# Shaping a minibinder against pyridoxamine 5'-phosphate oxidase

A tryptophan in a loop near the N terminus marks this site on pyridoxamine 5'-phosphate oxidase from Roseobacteraceae. The binder has 64 residues and three helices. Every structure and outcome here is computed rather than measured.

Target: MNDADLPTWSHDLAQLFNASWAVLLPQSVSSRVDARLATLATLGDDGAPQARGVVLRAADPARCTVDVFTDAATQKCDEIMADPRAALTLWREDVLLQIRLRGTIDIIEGALAQEAWAGLSDRALPDYGVSPKPGTPITDADAYTRSADAARFAILRLTVETMDVVSLNRPTHTRAFYTRHDDWRGAWRAP

Starting binder: MSLKDDEEEELEIIDFIANLTPKEFKEFYEYLKENPGATTPAAQRKLIRRFMRRVRRRRRRRRR

Modelled complex:
């Protein structure tokens, strides 16, 4: 990559903060679903870390929240109810940016989630009604059913407390750490 | 061809947002909230580009 193609924003704390939220906003990506893939980490019931792939559905920079959708019957929802602390990591290959969010999750369901449920495509609706519930042992690969069940639909809203950003898009790599406590002004860290 | 154009637009949007002042960033967020009817990625990108033109026009007037 020659210098003319390098991003200009990765060596300024305020610009990198803005770029990180641009990456998190679903509106800034094209139709590529893989650009919204992230890993969500939660605390397992034995205290061990648990992690799985999720899809970013919304980001709100004013409140510093991100949303993913899930089935309320999943193990991750049980884990969050027991301990709401969570982390979310996303790698955006086109700008060589790793974003790590830490905070707490509120589970939103029922009437409060109705607008998001109503916006799902017909093909997506049966993802929220797998029986037996996700994670249940089954005897054959297809020994389950799917149905659209609004009572199973949940939004996981992560309220971000810290954002840790590694940028590899220039020869000198950078790492910035932002917190709600410092009004998101940020500070450099060694990569 | 079409994928290349989409990738260039995504990078342009990220670069634009990255270079917003704190005041402009708050304005950008409020602009998106005020226009919730853009439900597809293409419509949302058009909404963002309209905002980009608005900011660029304002910056030119201030330099005079």

Each variant is made from the best design so far and compared with it. Edits always refer to the binder.

## I14L and F25L

Binder I14, in helix 1, rests on target W9 and A22, while F25, in helix 2, meets target N18, W21 and P61. With leucine at both, the predicted effect is negative. No reliable complex emerges, and either change in shape could be responsible.

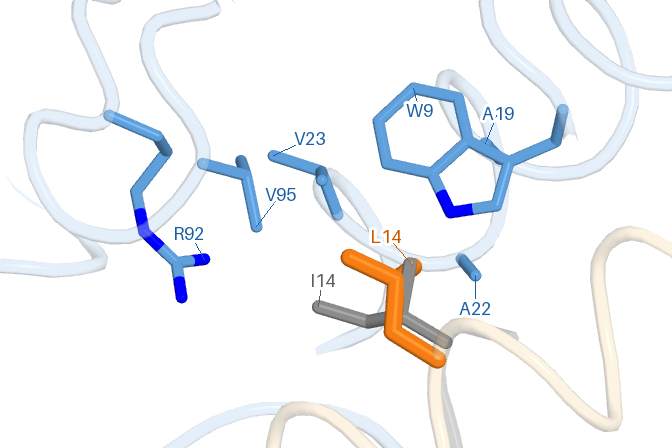
I14L near target W9, A19, A22 and V23, with the old side chain gray, the new one orange and target residues blue. In every panel, a dashed line is a polar contact in that particular model; some don't hold up in repeat predictions, and the text doesn't count them.

## D6E and N19H

In helix 1, D6 has no consistent partner and N19 hydrogen-bonds to target Q15. The pair is predicted to boost binding and is kept. E6 hydrogen-bonds to target S31, while H19 bonds to target T8 and lies against W9 and Q15. Glutamate's reach and histidine's flat, polar ring may both help.

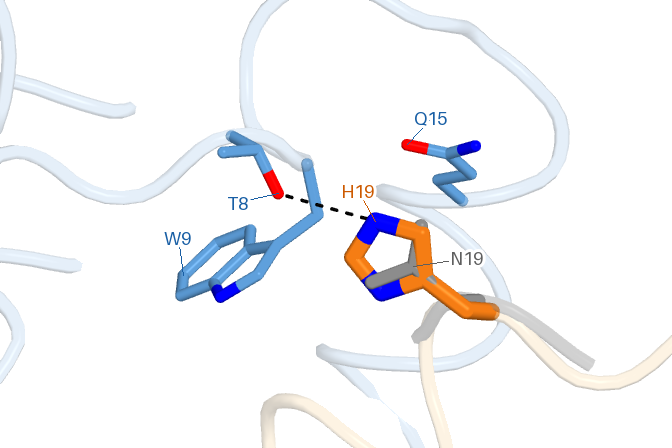
N19H with target T8, W9 and Q15.

## L20I

L20, in the loop after helix 1, hydrogen-bonds to target N18 through its backbone. Isoleucine is predicted to weaken binding. The bond survives, but helix 3 loses contacts with target S28 and S30, so this side chain may influence how the helices sit.

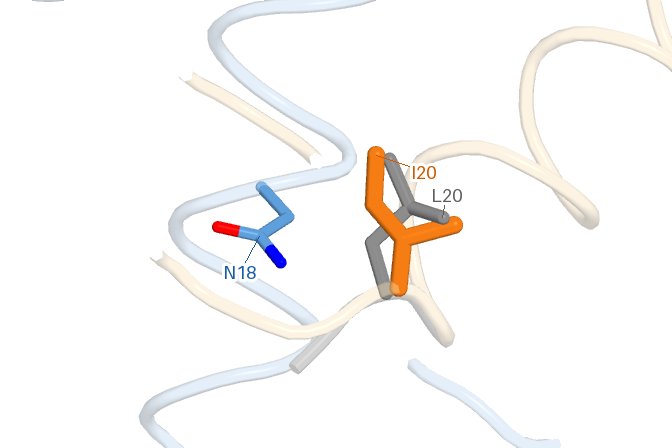
L20I beside target N18.

## L11E, I14V and Q44F

L11 grazes target D94 and V95, I14 contacts target W9 and A19, and Q44, in helix 3, meets target Q27 and S28. This variant is a poorer predicted binder. V14 and F44 keep the same partners. E11 puts a negative charge near target D94, a possible but unseparated cost.

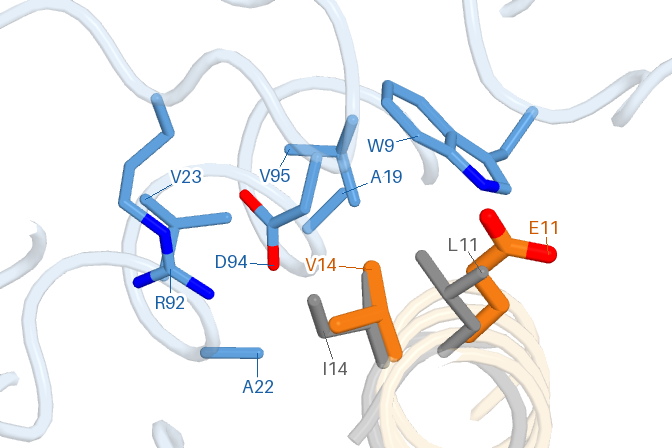
I14V and L11E among target W9, A19, D94 and V95.

## I17V, A38P and Q44Y

I17 rests on target A22 and bonds through its backbone to N18. A38, in a loop, has no regular partner, and Q44 meets target Q27 and S28. The variant is superior by the score, and all three edits carry forward.

V17 keeps the bond and nestles against both target N18 and A22. P38 makes no lasting contact, and Y44 only brushes target L25 and Q27. Valine may fit more snugly, or proline may stiffen the loop, but neither is tested alone.

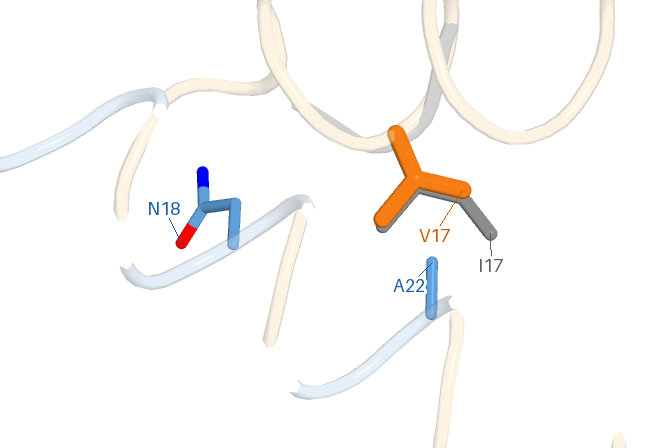
I17V against target N18 and A22.

## I14L and Y44I

I14 sits on target W9 and A19, and Y44 skims target L25 and Q27. These edits are predicted to diminish binding. L14 adds target V23 and V95, and I44 meets target Q27 and S28, but helix 2 loses links to target W21, L25 and D60, with binder Y29 taking up D60 instead. Local gains may come at the price of a shifted fit.

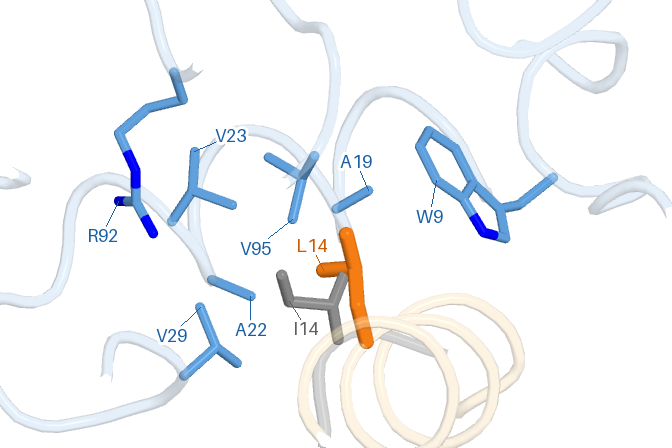
I14L with target W9, A19, V23 and V95.

## L20F, Y29F and K33M

L20 bonds to target N18. In helix 2, Y29 bonds to the backbone of target W21 and touches L25 and P61, while K33 forms a salt bridge with target D60. The predicted effect is negative. F20 keeps its bond, but F29 has no hydroxyl, M33 finds no partner, and binder V17 loses target N18. Any of these losses could contribute.

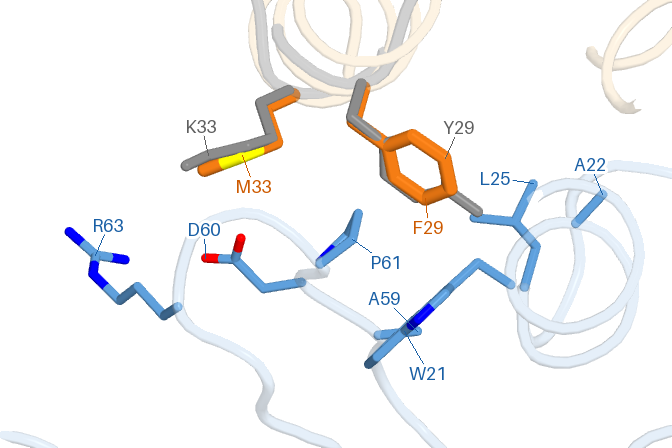
Y29F and K33M near target W21, L25, D60 and P61.

## L32Y

L32, in helix 2, leans on target L25. Tyrosine makes a poorer predicted binder. It still touches that leucine, but binder Y29 swaps target W21 for D60, and salt bridges to target R32 and D60 disappear. The ring may disturb the seating of helix 2.

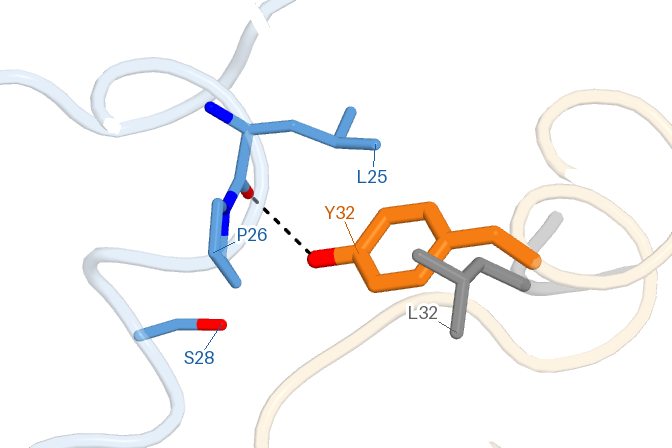
L32Y beside target L25, P26 and S28.

## V17N

V17 lies against target N18 and A22, with a backbone bond to N18. Asparagine is predicted to weaken binding sharply. The binder finds no dependable placement, probably because a polar amide is costly to bury against alanine's methyl group.

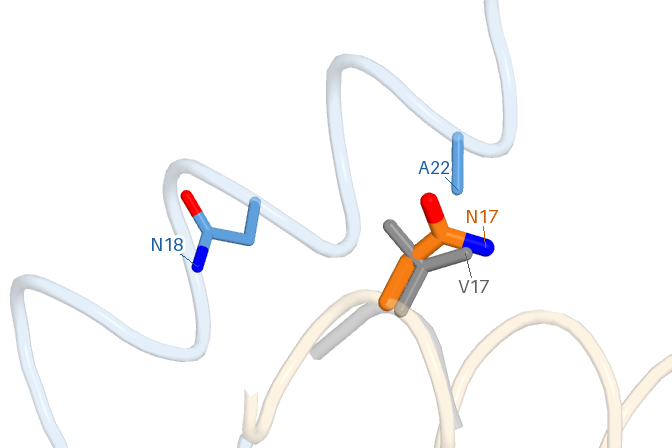
V17N with target N18 and A22.

## I14F and P41E

I14 contacts target W9 and A19, and P41, in helix 3, touches target S30 and S31. The variant is far inferior by the score. No convincing complex forms, which could reflect crowding by the ring, the replacement of proline with a charge, or both.

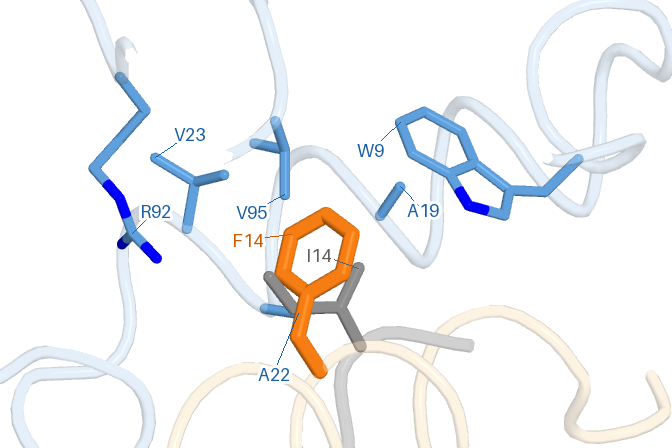
I14F among target W9, A19, A22 and V23.

## F25L

F25 spans target N18, W21 and P61. On its own, leucine here is predicted to diminish binding. It retains only target N18, and neighboring binder contacts also lapse. The broad aromatic ring seems necessary to reach the tryptophan and proline.

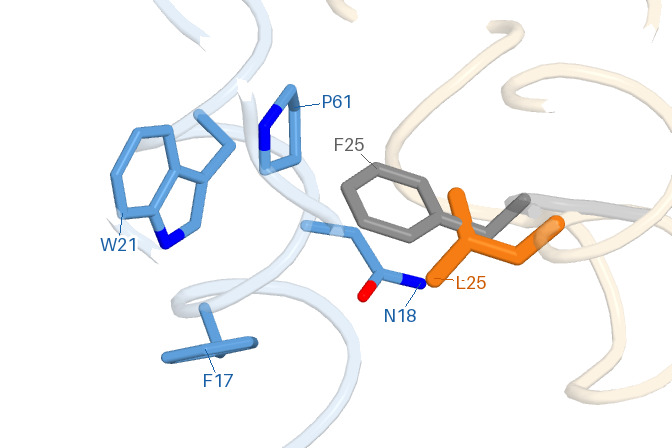
F25L near target F17, N18, W21 and P61.

## V17K and Y44R

V17 sits on target N18 and A22, while Y44 lightly touches target L25 and Q27. The predicted effect of two positive charges is strongly negative. The docking becomes uncertain, consistent with position 17 disfavoring polar groups, though arginine may share the blame.

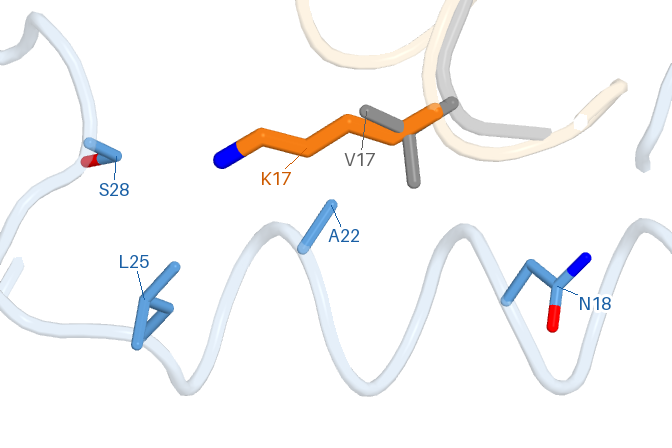
V17K near target N18, A22, L25 and S28.

## E7V and L32A

E7, in helix 1, grazes target R32, and binder L32 rests on target L25. The result is inferior by the score. V7 only brushes target D94, and A32 loses its contact. Together with the tyrosine result, this suggests that leucine's intermediate size suits position 32.

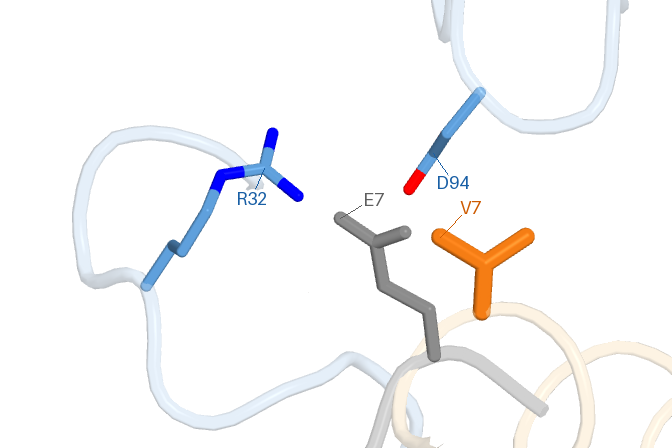
E7V with target R32 and D94.

## E7Y, D15E and A18V

In helix 1, E7 and D15 skim target R32 and W9, respectively. A18 tucks against target W9, Q15 and A19 and bonds through its backbone to N18. This is a much poorer predicted binder. It has no trustworthy placement, perhaps because valine crowds the alanine's space, although three edits leave the cause open.

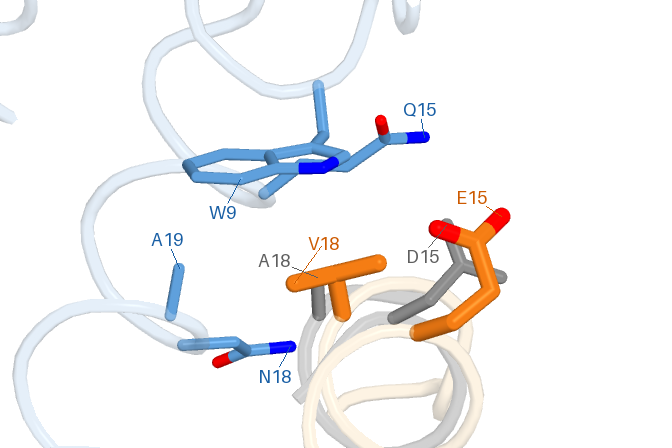
A18V and D15E near target W9, Q15, N18 and A19.

## A18F

Here the only edit is at A18, whose methyl group meets target W9, Q15 and A19. Phenylalanine is predicted to weaken binding severely. No well-defined complex remains, suggesting too little room for a ring.

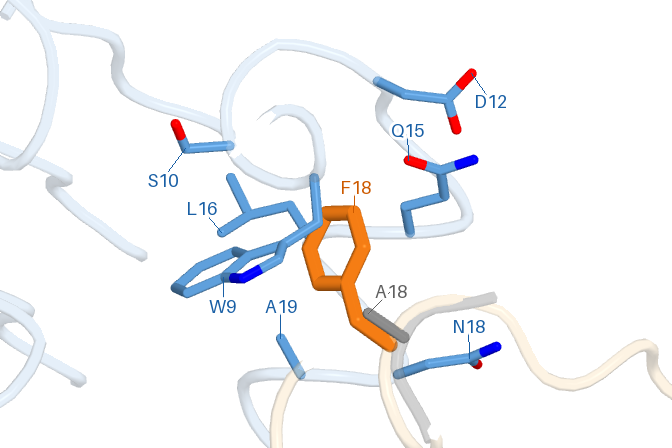
A18F laid onto the earlier design's pose, with target W9, Q15, N18 and A19.

## E10R and L11Q

In helix 1, E10 forms a salt bridge with target R32 but lies near the acidic D94, which binder L11 grazes along with target V95. The predicted effect is negative. R10 pairs with target D94, and Q11 bonds to its backbone. However, R10 also approaches target R92, so charge reversal may trade one repulsion for another.

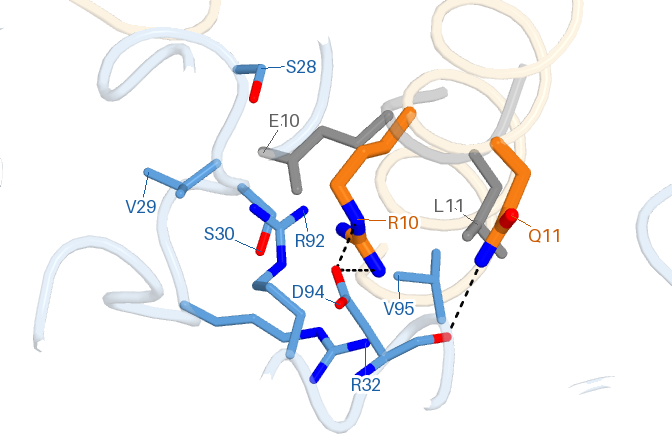
E10R and L11Q near target R32, R92, D94 and V95.

## L20Q

L20 touches the target through its backbone bond to N18. Glutamine is predicted to diminish binding greatly. The bond again persists, but helix 2 loses contacts with target W21, L25 and D60. As with isoleucine, the changes appear elsewhere, suggesting that leucine's shape and nonpolar character support the binder's own packing.

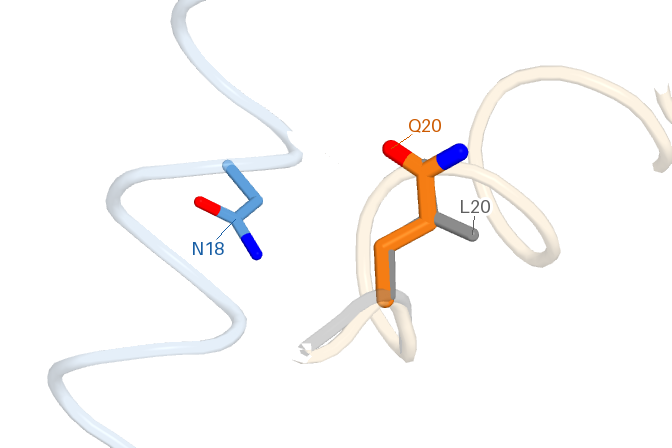
L20Q beside target N18.

## Y29G

Y29 bonds to the backbone of target W21 and contacts L25 and P61. Removing its side chain is predicted to strengthen binding, and the edit is kept. G29 merely brushes target A62, but binder F25 gains target F17, and binder I14 gains target A22 and V23. Contacts with target Q15 and R32 are lost. Shedding the ring, which phenylalanine retained, may let both helices settle closer.

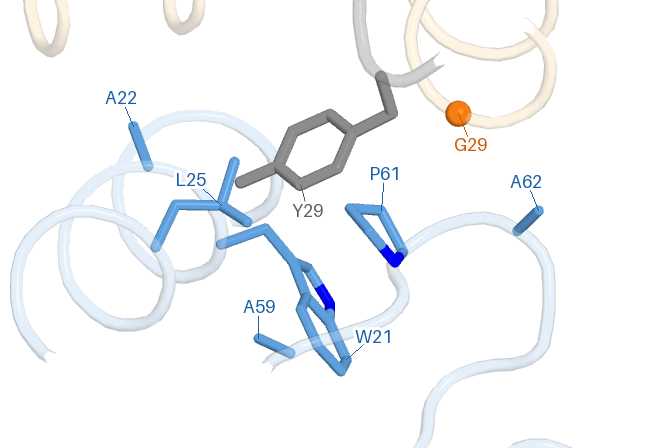
Y29G near target W21, L25, P61 and A62.

## What this target wants

The best design carries D6E, I17V, N19H, Y29G, A38P and Q44Y. It is a far better predicted binder than the start, with a confidently modelled interface.

Final binder: MSLKDEEEEELEIIDFVAHLTPKEFKEFGEYLKENPGPTTPAAYRKLIRRFMRRVRRRRRRRRR

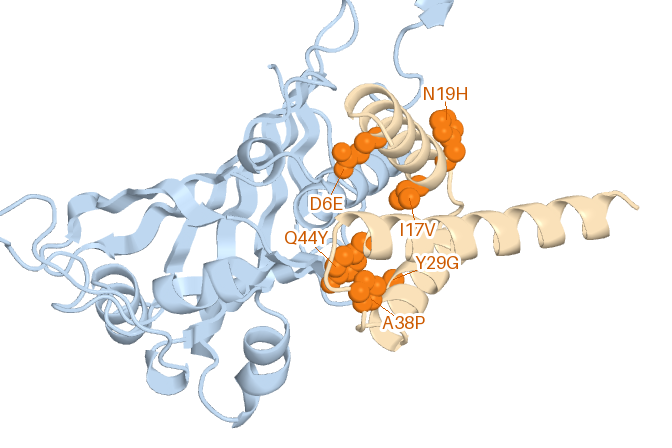
The final complex, target pale blue and binder pale orange, with side chains that differ from the start as orange spheres.

The predictions favor compact nonpolar side chains on helix 1: isoleucine at 14 over target W9, A19, A22 and V23, valine at 17 against target N18 and A22, and alanine at 18 beside target W9. The backbones of binder residues 17, 18 and 20 hydrogen-bond to target N18. Leucine is preferred at 20, and histidine at 19 bridges target T8 and W9.

On helix 2, they favor an aromatic ring at 25 against target F17, W21 and P61, leucine at 32 on target L25, and glycine over tyrosine at 29. Binder F28 also covers target L25. At the edge, binder E10 pairs with target R92, though evidence for its charge comes only from a combined edit.

The predictions argue against polar side chains at 17 or 20, bulk at 18 or 32, and losing the ring at 25. They also caution against judging an edit by its own contacts, since a residue can gain partners while the design as a whole fares worse.